The target is a YbjN domain-containing protein from Actinomycetes.

Target sequence: MGAVPHLLHVPREEEQQVFSVRTFYDRPHGIDEKPRLLEAIDDWNRRTLWPKVYSHTNDDGTVRLIGEAQMLIGTGVSLEHFVSSTVSWVRASIEFDRWLVEQLGLEADIDSDGDDKPGDDEA

Starting nanobody (VHH), numbered sequentially along the chain: QVQLVESGGGSVQPGESLRLSCQASGRSFSLYDMAWYRQAPGKQRELVARIYVPGNILYGDSAWGRFTISRDNTRNTVYLQMTSLNVEDTAVYYCNGIGLKDLLSLSSEEYWGRGTQVTVSS

Predicted starting complex, target first:
């Protein structure tokens, strides 16, 4: 019996009324970066409601971030609100990645291709 | 076509407050994520605050704790209330809006205002 908290399996009736989107960020991090990552995502999470960002550590020691946003839909929502909100979630998820790059000092690597928003849209 | 017009900029002393307004023309303002950005001389444009369609807010590091973004969908207006201003807040402040062009294509459109100058000096 460990002191480890259990994730309780709650009956899923409430989840039928919740729409969720998860973003899996592709950038791998080494396990040695994890404390710094946790500090950064804690700072992010305290400032805004979504995406909620958390880490996952694979058995090989790589760490990746996951963002999540949820909407209660059991009372019904308009199509315009649903689509616009979902698009806002995507924008916020992209903003998190840009913010993280800046916070961790990864701006020096941005020369590779990331200095333009869909840069091929440049007129 | 949407036009964004900023107002409320000006000169103030350190420690004072200032309220910026951005008036949007066009339909569907309530379906746009709205934001304030700023650009000081010699610096890159940076996010100050964004208010999303579902009402969530993101503040940039420089604004956290001091600035408040809000919107009034009946007046098609977004506001930036700035308090405890300091010299580093001197910049041109730009209004930004991003929304869906239509639901079928999911394509987005983005608009920028021309900016309003904020100067903080003693």
């Amino acid at each position: 019996m460990g002191a480890v908290p259990h994730l309780l399996h709650v009956p899923r009736e409430e989840e039928q009324q919740v729409f969720s989107v998860r973003t899996f960020y592709d950038r791998p991090h080494g396990i040695d970066e994890k404390p710094r990552l946790l500090e950064a995502i804690d700072d992010w999470n305290r400032r805004t409601l979504w995406p909620k960002v958390y880490s996952h550590t694979n058995d090989d020691g790589t760490v990746r971030l996951i963002g999540e946003a949820q909407m209660l839909i059991g009372t019904g929502v308009s199509l315009e609100h649903f689509v616009s909100s979902t698009v806002s979630w995507v924008r916020a998820s992209i903003e998190f990645d840009r913010w993280l790059v800046e916070q961790l000092g990864l701006e020096a690597d941005i020369d590779s291709d990331g200095d333009d928003k869909p840069g091929d849209d440049e007129a | 076509q949407v036009q964004l017009v900023e107002s409320g900029g000006g000169s103030v002393q350190p420690g004072e407050s200032l309220r910026l307004s951005c008036q949007a023309s066009g339909r569907s303002f309530s379906l746009y994520d709205m934001a304030w950005y700023r650009q000081a001389p010699g610096k890159q444009r940076e996010l100050v605050a964004r208010i999303y369609v579902p009402g969530n807010i993101l503040y940039g590091d420089s604004a956290w704790g001091r600035f408040t973004i809000s919107r009034d969908n009946t007046r098609n207006t977004v506001y930036l209330q700035m308090t405890s201003l300091n010299v580093e807040d001197t910049a041109v402040y730009y209004c930004n809006g991003i929304g869906l062009k239509d639901l079928l294509s999911l394509s987005s459109e983005e608009y920028w205002g021309r900016g309003t100058q904020v100067t903080v000096s003693s």

All structures and binding outcomes here are predictions, with no experimental measurements behind them.

The first candidate is V53→N/N56→M, in the binder's CDR2. V53 only grazes target S84 and S88, while N56 hydrogen-bonds to target T48 and the backbone of L49 and W50, and rests against those last two residues. Following these mutations, predicted binding is reduced. No reliable complex is modelled, so the new contacts are unknown. Methionine cannot reproduce the amide's hydrogen bonds, a plausible cost, although either mutation could be responsible. The starting design remains the baseline.

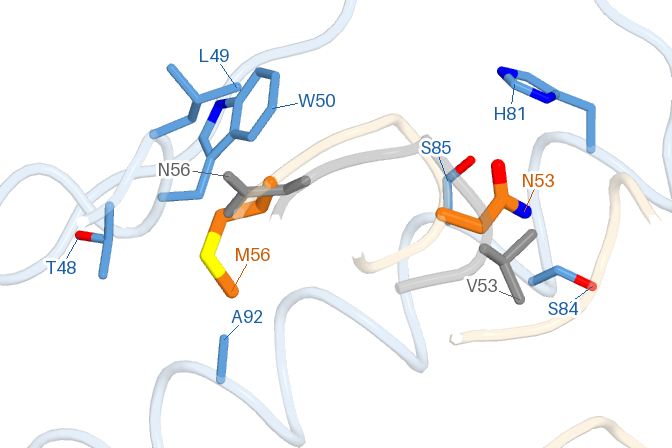
V53→N/N56→M near target T48, L49, W50 and S84, with old side chains in gray, new ones in orange and target residues in blue. Dashes in these pictures mark polar contacts in a single prediction; a bond that most other predictions lack is treated as absent in the text.

D33→Y replaces a CDR1 aspartate that hydrogen-bonds to target S88 and forms a salt bridge with target R91. According to the prediction, this variant binds worse than the baseline. Its placement is uncertain, but a bulky, neutral ring cannot pair with arginine as a carboxylate does, which probably explains the loss.

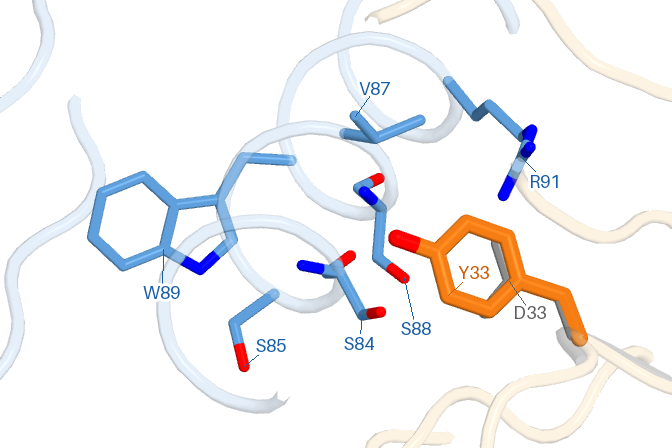
D33→Y laid onto the earlier design's pose, near target S88 and R91.

G99→W alters a CDR3 glycine in marginal contact with target R91. The candidate is expected to bind more loosely than the baseline. It has no dependable docked structure. There may be too little room for an indole, or the loop may need the backbone freedom of glycine.

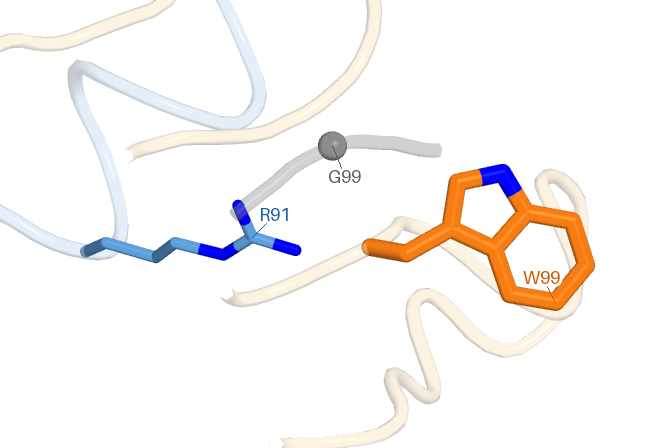
G99→W beside target R91.

I98→K/L106→H changes two CDR3 residues: I98 lies against target R91, and L106 brushes target V83. Judged against the baseline, the pair confers diminished predicted binding. The binding mode is unresolved. Lysine would bring a positive charge next to the arginine and may be repelled, though its effect cannot be separated from the histidine's.

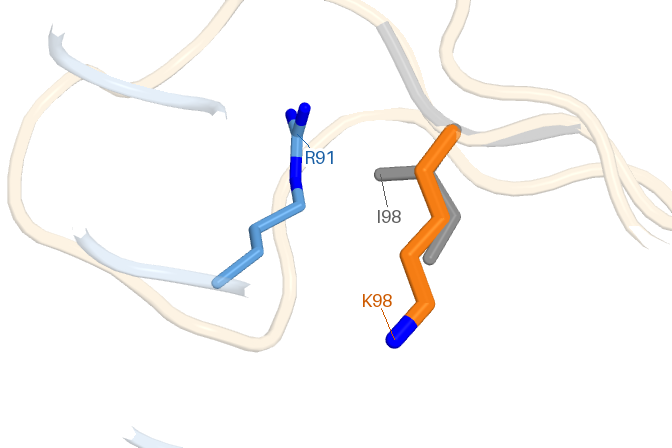
I98→K laid onto the earlier design's pose, beside target R91.

Y52→F/V53→S falls in CDR2, where Y52 contacts target W50, S88 and A92, and V53 lightly touches target S84 and S88. The likely result is worse binding, and the model cannot place the binder with confidence. The tyrosine hydroxyl has no identified hydrogen bond to lose, so the contacts offer no clear explanation. Losing nonpolar surface at position 53 is one possibility.

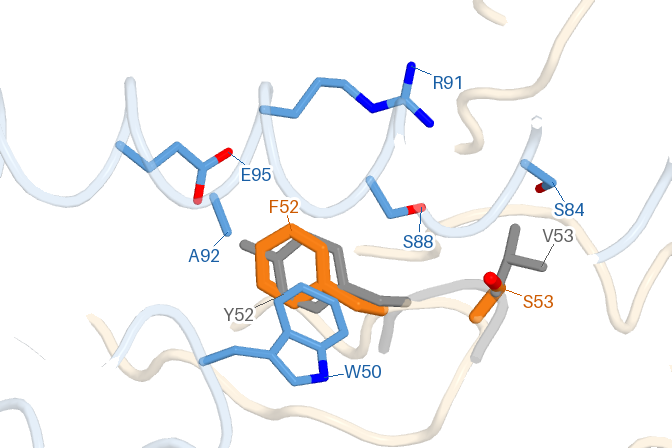
Y52→F/V53→S near target W50, S84, S88 and A92.

D33→Q/Y52→Q replaces both the aspartate paired with target S88 and R91 and the ring lying against target W50, S88 and A92. Following these mutations, modelled binding is reduced, with no trustworthy structure to inspect. Glutamine can form hydrogen bonds but supplies neither a negative charge nor an aromatic face, and either absence could matter.

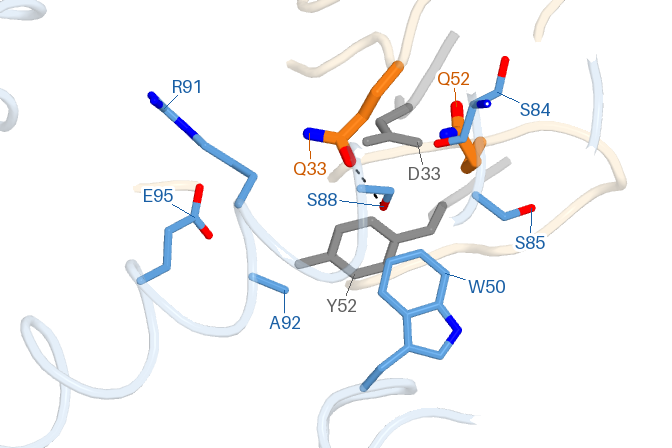
D33→Q/Y52→Q near target W50, S88, R91 and A92.

S108→V changes a CDR3 serine that hydrogen-bonds to target R91. According to the prediction, the variant binds worse than the baseline. Its contacts cannot be assigned, but valine has no side-chain oxygen to accept a hydrogen bond from arginine, a likely reason for the decline.

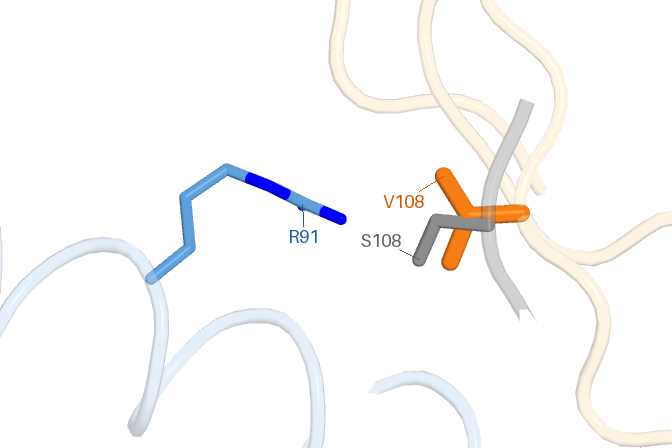
S108→V beside target R91.

Y52→Q/G99→L exchanges the binder tyrosine that meets target W50, S88 and A92, along with the glycine at the edge of target R91. This candidate is expected to bind more loosely, and its orientation is poorly defined. Lost ring contact and crowding at position 99 are both consistent with earlier candidates, but neither is isolated here.

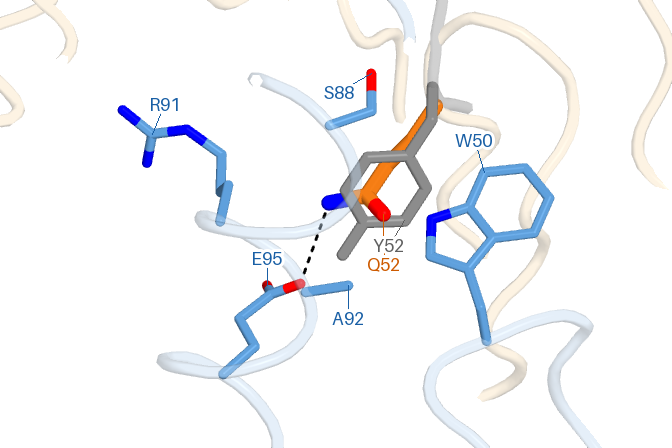
Y52→Q near target W50, S88, R91 and A92.

D33→T/P54→H alters the binder's charged partner for target R91, which also bonds to S88, and a CDR2 proline seated against target W50, S85 and S88. Judged against the baseline, the pair confers diminished predicted binding. No credible complex emerges. Threonine cannot form the salt bridge, which may be sufficient explanation, so little can be concluded about histidine at position 54.

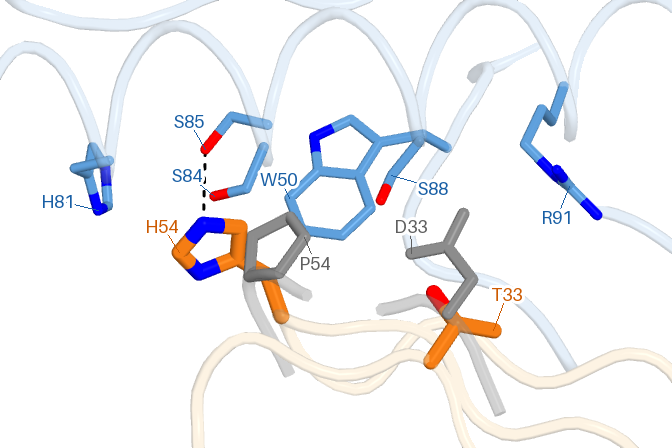
D33→T/P54→H near target W50, S85, S88 and R91.

G99→Y/S108→T changes two binder residues beside target R91, which the glycine skims and the serine engages through a hydrogen bond. The likely result is worse binding, with the interface left undetermined. Threonine retains a hydroxyl, so another large side chain at position 99 is the more obvious suspect, although threonine's branching could also interfere.

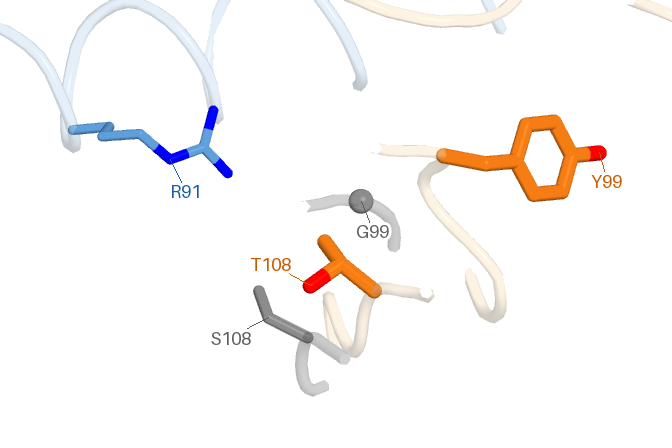
G99→Y/S108→T around target R91.

D33→L again replaces the binder aspartate that engages target S88 and R91. Following this mutation, predicted binding is reduced, and the binder's position is uncertain. Leucine is close to aspartate in size and shape, which suggests that charge and hydrogen bonding are what this site needs. The baseline is still the starting design.

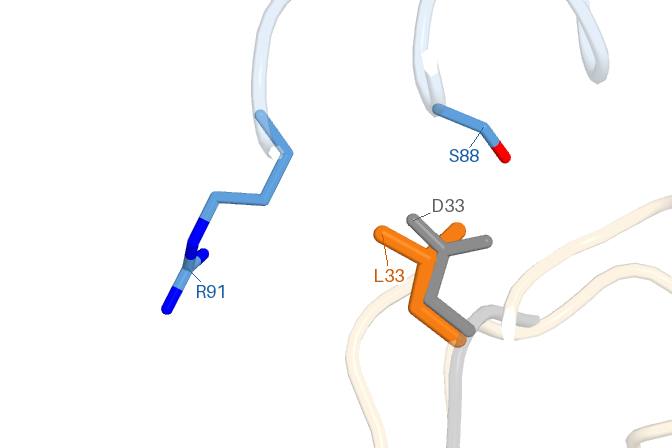
D33→L near target S88 and R91.

L31→F/S108→Q combines a change in CDR1, where L31 has only slight contact with target E80 and S84, with a change to the serine bonded to target R91. According to the prediction, this variant binds better, and it becomes the baseline. F31 lies against target E80, H81 and S84, and Q108 preserves the hydrogen bond to R91. Elsewhere on the binder, D33 settles against target S88, Y52 meets R91, and the V53 backbone bonds to S88. In exchange, binder N56 and I57 lose their hydrogen bonds to target T48, and N56 also loses its bond to the L49 backbone. The ring's fuller coverage of the target helix is a plausible source of the gain, though the mutations are not tested apart.

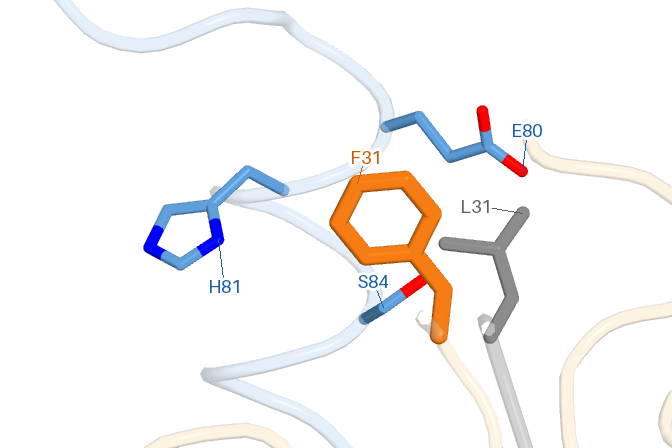
L31→F near target E80, H81 and S84.

V53→I/P54→L returns to CDR2. In the new baseline, V53 contacts target S84 and S88 and bonds to S88 through its backbone, while P54 contacts target W50, S85, S88 and W89. The candidate is expected to bind more tightly and is carried forward. I53 stays against S84 and S88 without the backbone bond, and L54 meets target W50 and H81. Binder N56 recovers its bond to the target L49 backbone, while binder D33 loses some close contact with target R91. Isoleucine may fill the space better, or removing proline may let the loop adjust, but the contacts do not settle which.

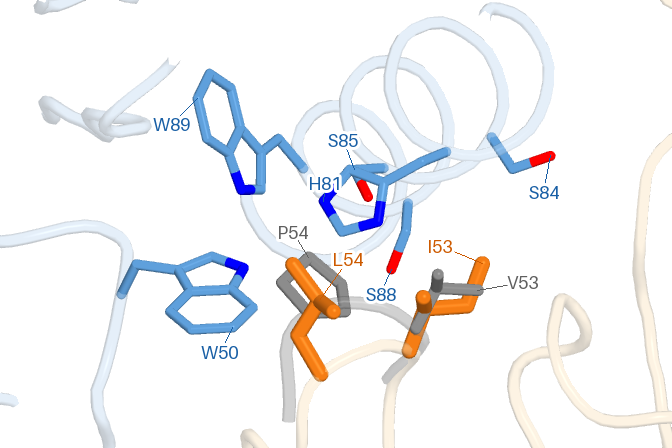
V53→I/P54→L near target W50, H81, S84 and S88.

F31→Y/Y52→V changes the binder ring lying on target E80, H81 and S84, and the tyrosine that now rests on target A92. Judged against the baseline, the pair confers greatly diminished predicted binding and is not kept. No convincing complex is obtained. Position 31 gains only a hydroxyl, whereas position 52 loses its whole ring, making the valine the likelier cause.

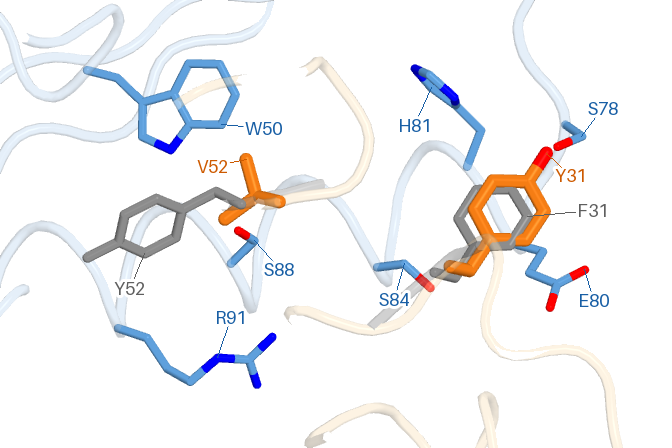
F31→Y/Y52→V near target E80, H81, S84 and R91.

F31→Y/L58→I pairs the same CDR1 mutation, over target E80, H81 and S84, with a change to a CDR2 leucine that contacts target W44 and E95. The likely result is better binding, and this candidate becomes the baseline. Y31 and I58 keep the same partners as their predecessors, so the contacts do not explain the gain or assign it to either mutation. Tyrosine is evidently tolerated at position 31, strengthening the inference that Y52→V causes the preceding candidate's large drop.

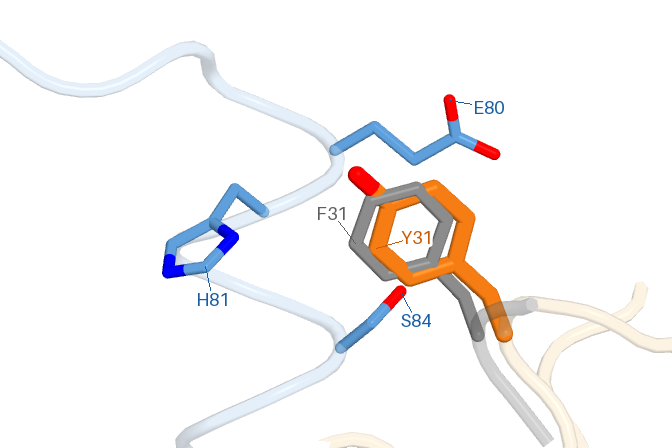
F31→Y near target E80, H81 and S84.

L54→G removes a CDR2 side chain that, in the current baseline, lies against target S85. Following this mutation, predicted binding is enhanced, and the glycine is kept. G54 makes only glancing contact with target L49 and W50, so added packing at this position is an unlikely explanation. Glycine may instead allow a turn conformation that seats the neighbouring residues better.

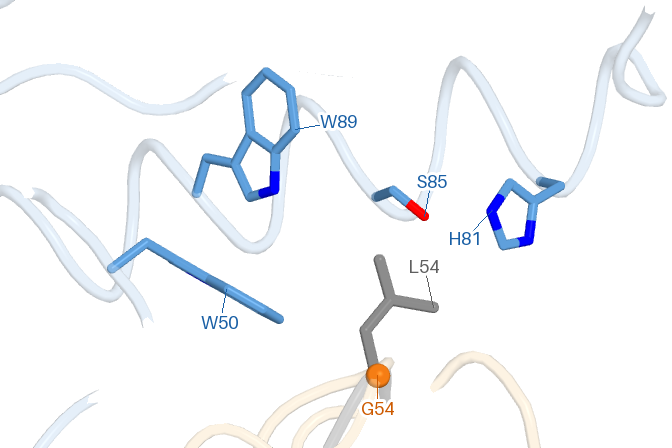
L54→G near target W50, H81, S85 and W89.

This last candidate is the best overall. It carries L31→Y/V53→I/P54→G/L58→I/S108→Q relative to the start, is predicted to bind far better, and has a confidently modelled interface.

Final sequence: QVQLVESGGGSVQPGESLRLSCQASGRSFSYYDMAWYRQAPGKQRELVARIYIGGNIIYGDSAWGRFTISRDNTRNTVYLQMTSLNVEDTAVYYCNGIGLKDLLSLSQEEYWGRGTQVTVSS

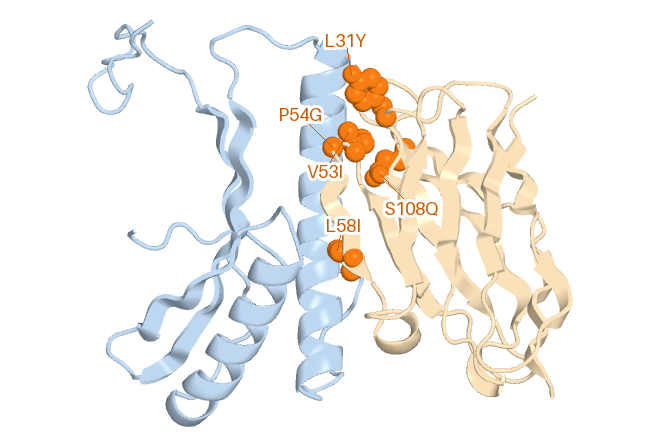
The whole final complex, with the target in pale blue, the binder in pale orange and side chains that differ from the start as orange spheres.

The predictions favor a binder that covers the target helix running from L79 to E95 and surrounds R91 with compatible side chains. Binder position 33 is best left as aspartate, pairing with target R91 and bonding to S88. Position 108 suits a hydrogen-bond acceptor such as glutamine or serine, while I98 and Y52 supply uncharged contact with the same arginine. Along the helix, the favored design has an aromatic ring at position 31 over target E80, H81 and S84, and isoleucine at position 53 over S84 and S88. Glycine is preferred to leucine at position 54, beside an N56 that bonds to the target backbone at L49 and W50, and a branched aliphatic residue at position 58 covers target W44 and E95.

Other modelled contacts are never varied, so their preferences are untested. Binder L100 and L103 cover target L79, E80, V83 and V87, framework W64 rests on target R47, and framework D61 bonds to target Q103 while sitting near the like charge of E102.

The predictions argue most directly against neutral replacements for binder D33, valine at position 108 and bulk at position 99. With less certainty, because the evidence comes from paired mutations, they also disfavor replacing Y52 or N56, making position 53 polar, and placing a positive charge at position 98 beside target R91.